The binder covered a patch on a putative PIN-family toxin component from Ideonella, made up of a helix, the strand after it and neighbouring loops. The design was a 70-residue minibinder with two helices. All structures and changes in binding were computed, and none was checked by measurement.

Target sequence: MPRIVLDTNVVLDGWVFGNPAWAPIGEALAAQQLQWVVCPSMLDELRFVLGRPQPARFEAARLAALADTERWQQAWMVAAPEPESVPRLRCSDRSDQQFIDLALAQRARWLISRDKALLKLARRATLHGVCITTPERWPGLAAPAPLPDTAPSA

Starting binder sequence: QDLEDFLTPEDERELERADRLFDRFIALVDARSDDDDDEAAEREIDRLFAEGLEIVLRVRARALERRARQ

Co-folded model of the target and the binder:
């Protein structure tokens, strides 16, 4: 089962703000065809941003996301990787370093983000078997050019 | 052994071209929020990402093959 790492804002956009690009990812997770990996700090960040009120038009979706235990159970929590156990692909935004580190350690096929600091790592991450892209460009599970899973493990 | 140890100078030149494609991809993604019906821009974004990704995957495949022969 391929593994995916999701930037917090990608999840928020899908769960709360109705971004249609989320739908294929959300469907693959619900069908247990894609494994969403997280570490504790990423999960804490998601809980934190979902705990903050949103404009009224989004509040029903935000509260539904907080209450939907099946959705949260799709997250597979693993320990944060030791820094020396992964290739050192430095992210210019230190708050986002956790996402690329986890993707490398867990041999994720995909890291989904709109963050320029993460997207700038796309070439180097692809050499290590991790494709970084936006939600709109996620090609789905049947993508014709799968990355080998020979990246170092944590 | 790190995969980067198996890159040739030609591979590195191809990766620099991929970097330029990804830089343009990122710039266009960043600019897109202002134009909802620009299908030509969306096709260009898709093309830049796909071409850049294809280059890196080819370079990776060659480097993996060299490493396997060691």
């Amino acid at each position: 089962m391929p593994r995916i790492v999701l930037d917090t804002n990608v999840v928020l956009d899908g769960w709360v703000f109705g971004n249609p690009a989320w739908a294929p990812i959300g469907e693959a997770l619900a069908a247990q065809q894609l494994q969403w990996v997280v570490c504790p700090s990423m999960l804490d960040e998601l809980r934190f941003v979902l705990g903050r009120p949103q404009p009224a038009r989004f509040e029903a979706a935000r509260l539904a996301a907080l209450a939907d235990t099946e959705r949260w159970q799709q997250a597979w929590m693993v320990a944060a990787p030791e820094p020396e156990s992964v290739p050192r692909l430095r992210c210019s935004d230190r708050s986002d370093q956790q996402f690329i580190d986890l993707a490398l350690a867990q041999r994720a096929r995909w890291l989904i983000s709109r963050d320029k600091a993460l997207l700038k790592l796309a070439r180097r991450a692809t050499l290590h078997g991790v494709c970084i892209t936006t939600p709109e460009r996620w090609p789905g599970l049947a993508a014709p050019a799968p990355l080998p899973d020979t990246a170092p493990s944590a | 052994q790190d995969l980067e140890d198996f890159l040739t100078p030609e591979d590195e030149r191809e990766l620099e071209r991929a970097d330029r494609l990804f830089d343009r991809f990122i710039a266009l993604v960043d600019a897109r929020s202002d134009d909802d019906d620009d299908e030509a821009a969306e096709r260009e974004i898709d093309r830049l990402f796909a071409e850049g990704l294809e280059i890196v995957l080819r370079v990776r495949a060659r480097a993996l093959e060299r490493r396997a022969r060691q």

Substitutions refer to the binder, and each was made in the parent sequence, the best design up to that point.

## Trial 1: R60T

Arg60, in binder helix 2, hydrogen-bonded to the backbone of target Thr126, Leu127 and Pro148. The interface after R60T was plausibly far less stable. No reliable pose emerged, probably because threonine is too short to reach those backbone groups.

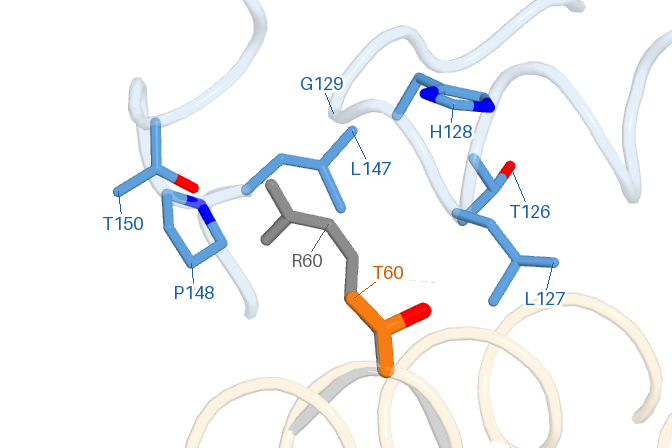
R60T on the parent's pose near target Thr126, Leu127 and Pro148, with the old side chain gray, the new one orange and target residues blue. Throughout, dashed lines are the polar contacts of just the one model drawn; the discussion ignores those that don't recur across predictions.

## Trial 2: D30W + D46R

Binder Asp30 (helix 1) and Asp46 (helix 2) formed salt bridges with target Lys116 and Arg137, respectively. The variant was predicted to bind far less strongly than the parent sequence. Its placement was uncertain. Arg46 may have repelled Arg137, although the bulky tryptophan could also have contributed.

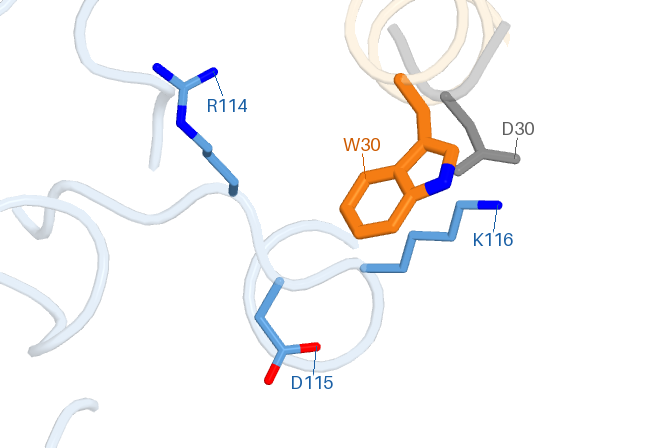
D30W beside target Arg114, Asp115 and Lys116.

## Trial 3: F25W

Phe25, in helix 1, rested against target Leu119. F25W was expected to leave binding about as it was, and was not kept. Tryptophan retained Leu119 and reached Thr133, suggesting room for a larger ring but little benefit from it.

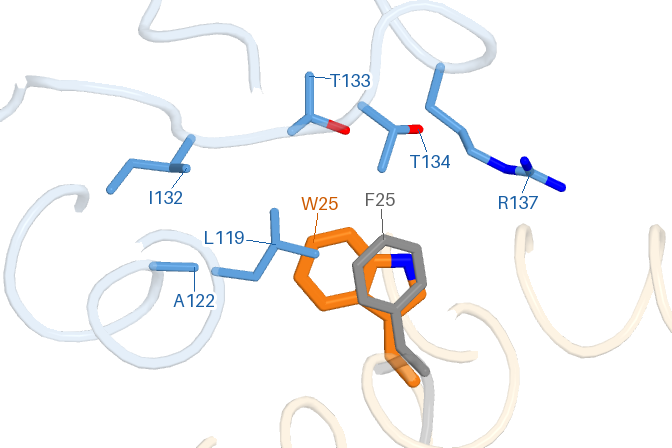
F25W near target Leu119 and Thr133.

## Trial 4: L64V

Leu64, late in helix 2, only grazed target Pro148 and Thr150. Here L64V lowered predicted binding. Valine made no lasting contact, and binder Arg60 lost its hydrogen bond to Pro148, so leucine may have helped to steady this target loop.

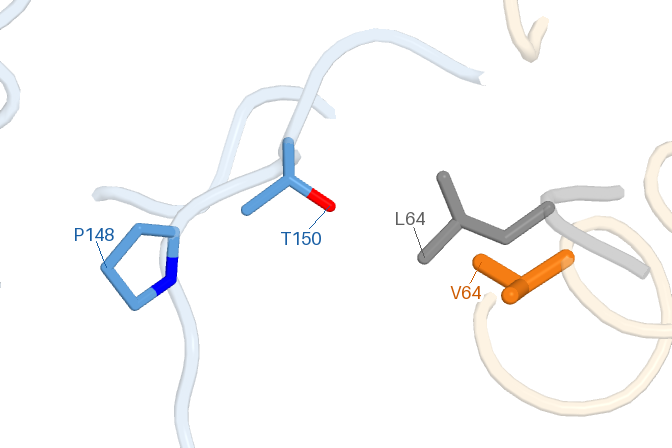
L64V near target Pro148 and Thr150.

## Trial 5: F49W

Phe49, in helix 2, lay on target Cys131 and Thr133. Set against the parent sequence, F49W was a weaker binder in the prediction. Tryptophan left Cys131 and touched Ile132, Thr133 and Arg137, perhaps because the larger ring fitted the strand poorly.

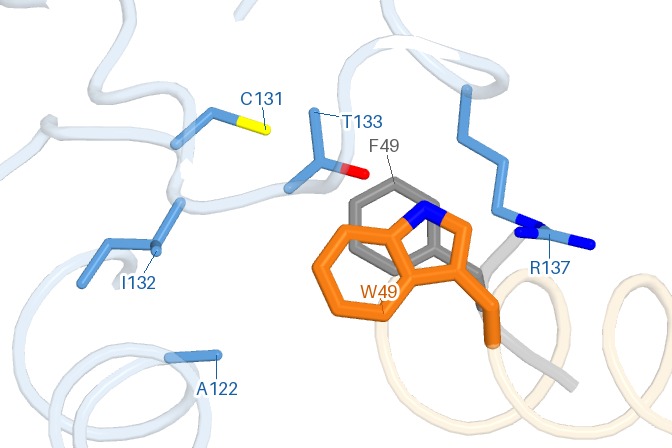
F49W beside target Cys131, Ile132, Thr133 and Arg137.

## Trial 6: L57F + L64M

In helix 2, Leu57 contacted target Thr126, while Leu64 brushed Pro148 and Thr150. The modelled interface was much less stable. Phe57 added contacts with Cys131 and Pro146, Met64 made no persistent contact, and binder Glu4 lost its hydrogen bond to target His128. These changes did not clearly explain so large a drop.

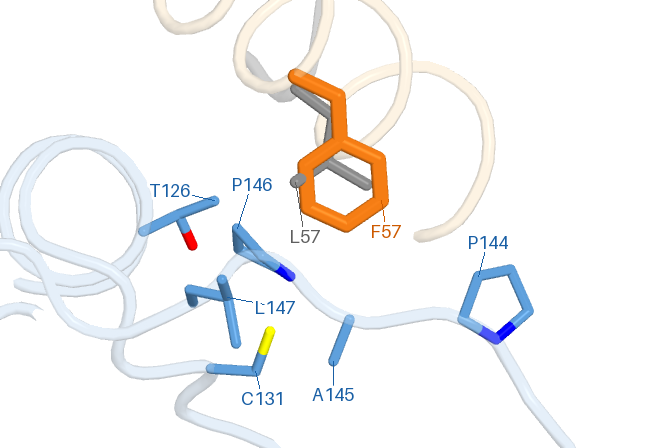
L57F near target Thr126, Cys131 and Pro146.

## Trial 7: D19R + D30Q

In helix 1, Asp19 and Asp30 formed salt bridges with target Arg123 and Lys116, respectively. The variant seemed, by computation, to bind far less strongly than its parent. No dependable pose was found. Both acids were gone and Arg19 would have faced another arginine, making charge mismatch a likely cause.

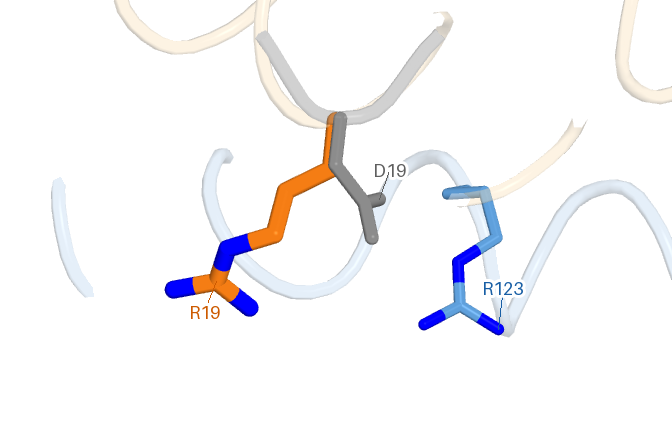
D19R on the parent's pose beside target Arg123.

## Trial 8: D30M + E42K

Asp30 paired with target Lys116, and Glu42, in helix 2, with Arg137. The two substitutions were expected to leave binding essentially unchanged, and were not kept. Met30 lay against Lys116, while Lys42 hardly reached Arg137. These salt bridges thus appeared dispensable, which pointed to D46R or the tryptophan in trial 2, and to D19R in trial 7.

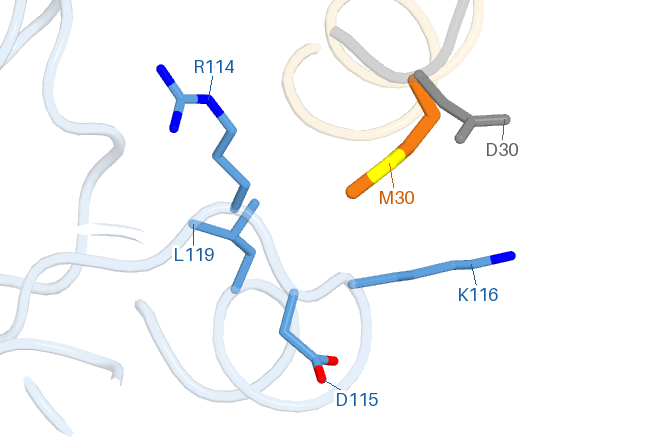
D30M near target Lys116 and Leu119.

## Trial 9: F49L + R60L

Phe49 covered target Cys131 and Thr133, and Arg60 bonded to the backbone of Thr126, Leu127 and Pro148. Here the pair sharply lowered predicted binding. The binder could not be placed with confidence. A leucine side chain cannot donate hydrogen bonds, so, as in trial 1, losing Arg60 may have sufficed.

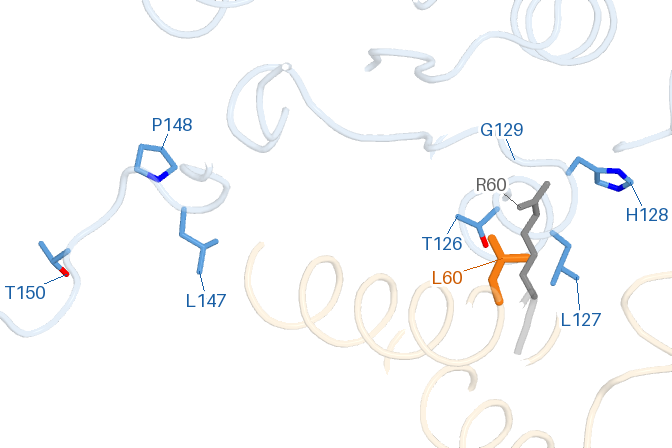
R60L near target Thr126, Leu127 and Pro148.

## Trial 10: I26V

Ile26, in helix 1, sat against target Lys116, Leu119 and Lys120. The I26V variant was a stronger predicted binder and became the parent sequence. Valine kept the same partners, while Leu3 and Glu4 in the binder's N-terminal loop gained contact with target Leu127. The smaller side chain may have let the binder settle more comfortably.

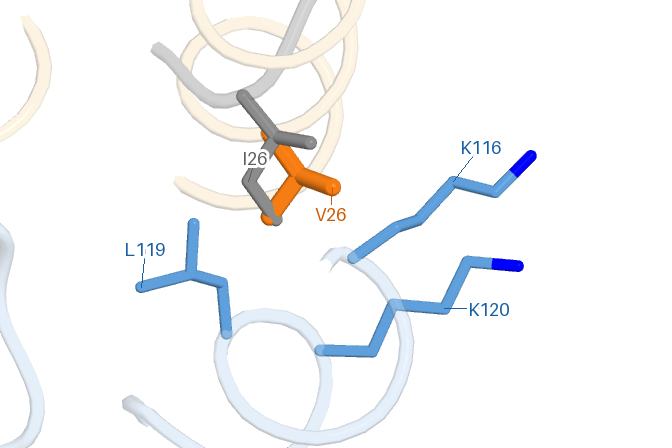
I26V among target Lys116, Leu119 and Lys120.

## Trial 11: F25N + L57Y

Phe25 touched target Leu119, and Leu57 now met Thr126 and Pro146. The computed interface was far less stable after these substitutions. No convincing pose resulted. Asparagine removed a hydrophobic surface and tyrosine added bulk, and either could have been responsible.

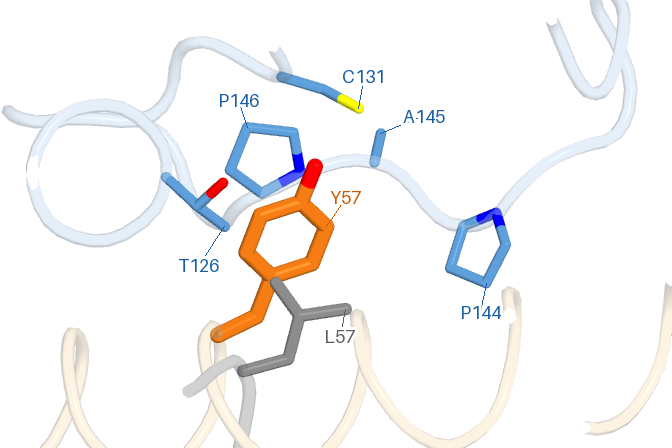
L57Y near target Thr126, Cys131 and Pro146.

## Trial 12: E4V + V26D

Glu4 touched target Leu127 and hydrogen-bonded to His128, while Val26 contacted Lys116, Leu119 and Lys120. The variant was predicted to bind much less strongly than the parent sequence. Its pose was unresolved. Valine could not keep the hydrogen bond, and aspartate probably suited Leu119 and the lysines' hydrocarbon stems poorly.

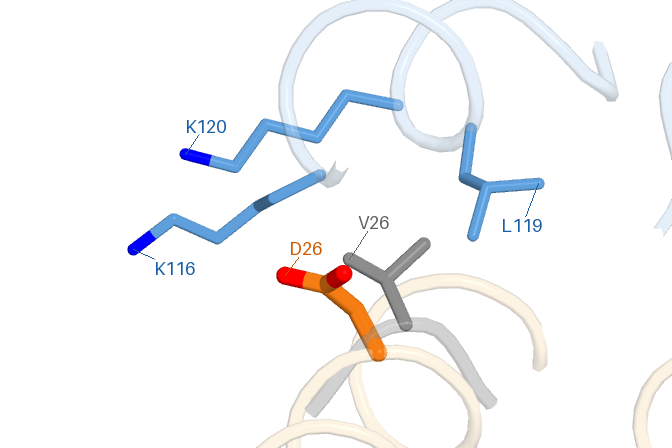
V26D on the parent's pose among target Lys116, Leu119 and Lys120.

## Trial 13: L3A + V26E

Leu3 lay against target Leu127, and Val26 against Lys116, Leu119 and Lys120. L3A + V26E was expected to weaken binding greatly. No trustworthy pose was obtained. Together with trial 12, this suggested that position 26 needed a nonpolar side chain despite the nearby lysines, although neither acid was tested alone.

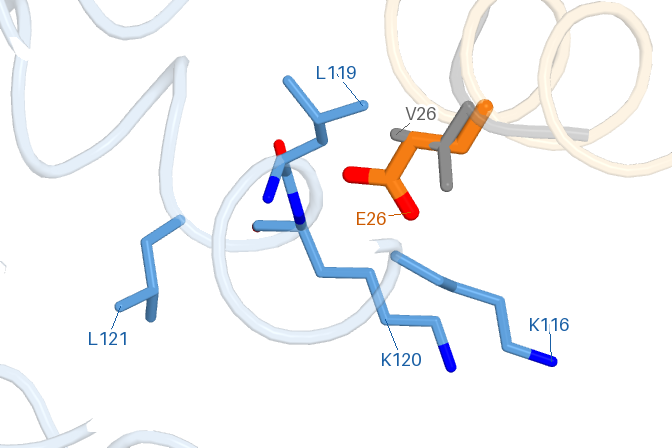
V26E on the parent's pose near target Lys116, Leu119 and Lys120.

## Trial 14: L7E

Leu7, in the N-terminal loop, made only glancing contact with target Leu127. Here L7E lowered modelled binding. Glu7 remained marginal, but binder Leu3 and Glu4 no longer rested on Leu127, despite added packing by Asp19 and Leu53. The charge may have unsettled a small hydrophobic cluster.

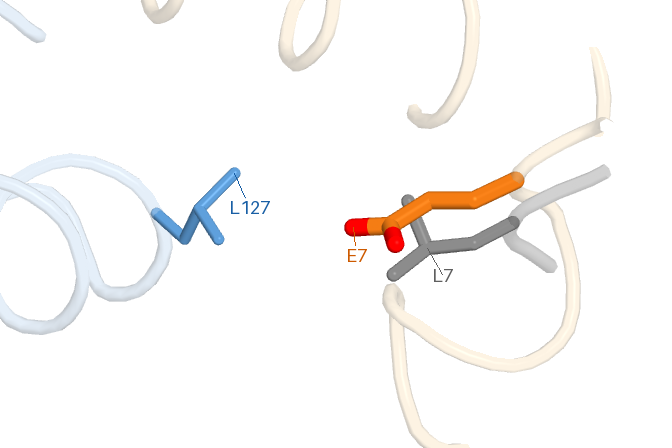
L7E beside target Leu127.

## Trial 15: F49Q + V56T

In helix 2, Phe49 lay on target Thr133, and Val56 on Arg123, Thr126 and Leu127. The variant was a stronger predicted binder and became the parent sequence, with I26V retained. Gln49 hydrogen-bonded to Thr133, and Thr56, similar in size to valine, kept Thr126 and Leu127. Binder Leu15, Asp19 and Leu53 gained packing, while Leu3, Phe25 and Val26 lost some. A polar partner may have suited the hydroxyl of Thr133, but neither substitution could be credited separately.

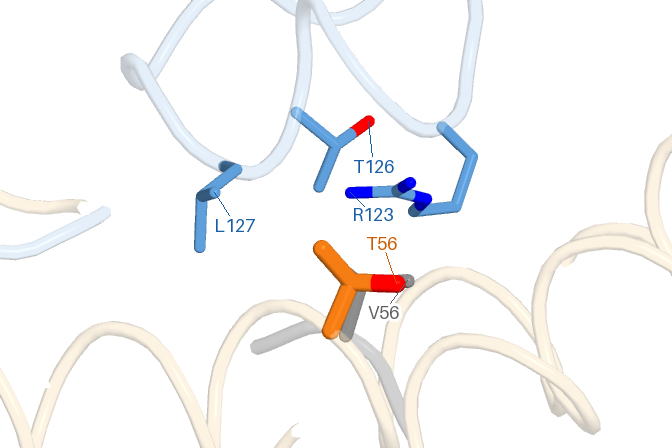
V56T near target Arg123, Thr126 and Leu127.

## Trial 16: F25Y + T56Y

Phe25 by now only skimmed target Leu119, Thr133 and Arg137, whereas Thr56 sat against Thr126 and Leu127. The modelled interface became far less stable. No well-defined pose was found. Since position 25 had earlier tolerated tryptophan, crowding by Tyr56 was the likelier cause.

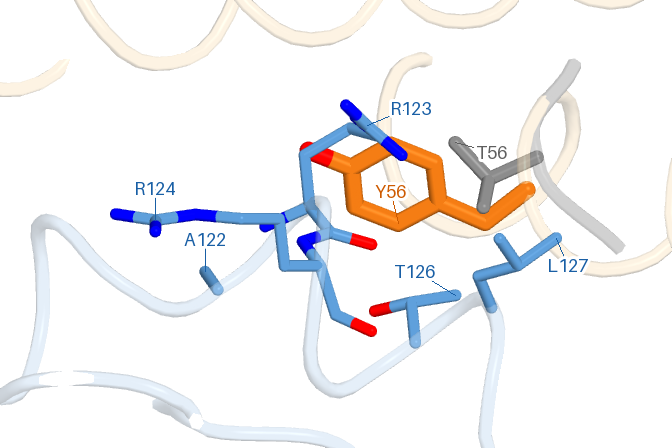
T56Y on the parent's pose near target Arg123, Thr126 and Leu127.

## Trial 17: D30E + R67H

Asp30 formed a salt bridge with target Lys116, and Arg67, near the end of helix 2, formed one with Asp149. The variant was computed to bind far less strongly than its parent. Glu30 kept its bridge, but His67 had no stable partner, and binder Arg60 and Leu64 lost contact with target Leu147. Removing Arg67 probably loosened the hold on this loop.

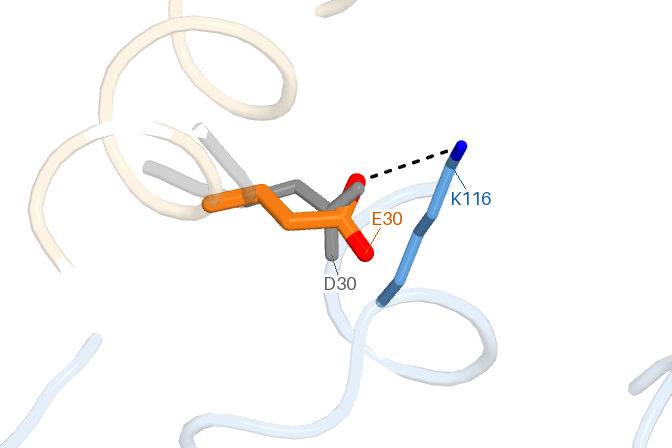
D30E beside target Lys116.

## The resulting design

The best design was that of trial 15, carrying I26V + F49Q + V56T. It was predicted to bind far better than the starting design, with a confidently modelled interface.

Final binder sequence: QDLEDFLTPEDERELERADRLFDRFVALVDARSDDDDDEAAEREIDRLQAEGLEITLRVRARALERRARQ

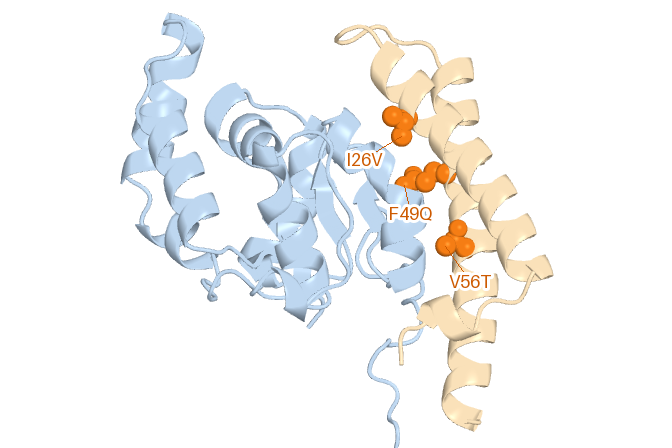
The final complex, with the target pale blue, the binder pale orange and side chains differing from the start as orange spheres.

## What the target appeared to want

Along the target helix, the predictions favored a compact nonpolar residue at binder position 26 against Leu119 and Lys120, and a small one at 56 against Thr126 and Leu127. Leu7 and Leu15 also covered Leu127, and Glu4 bonded to His128. Phe22, Ile45 and Leu53 supplied further packing but were never varied. At 49, glutamine facing Thr133 was favored in combination with Thr56.

Asp19 and Asp46 matched target Arg123 and Arg137, whereas the acids at 30 and 42 seemed replaceable. Arginine at 60 was favored for its backbone hydrogen bonds, with Leu64 and Arg67 holding the target loop from Leu147 to Asp149.

The predictions argued against replacing Arg60, shortening Leu64, or placing glutamate at 7 or tryptophan at 49. On the less certain evidence of paired substitutions, they also disfavored acids at 26, arginine at 19 or 46, aromatic rings at 56 or 57, and the loss of Arg67.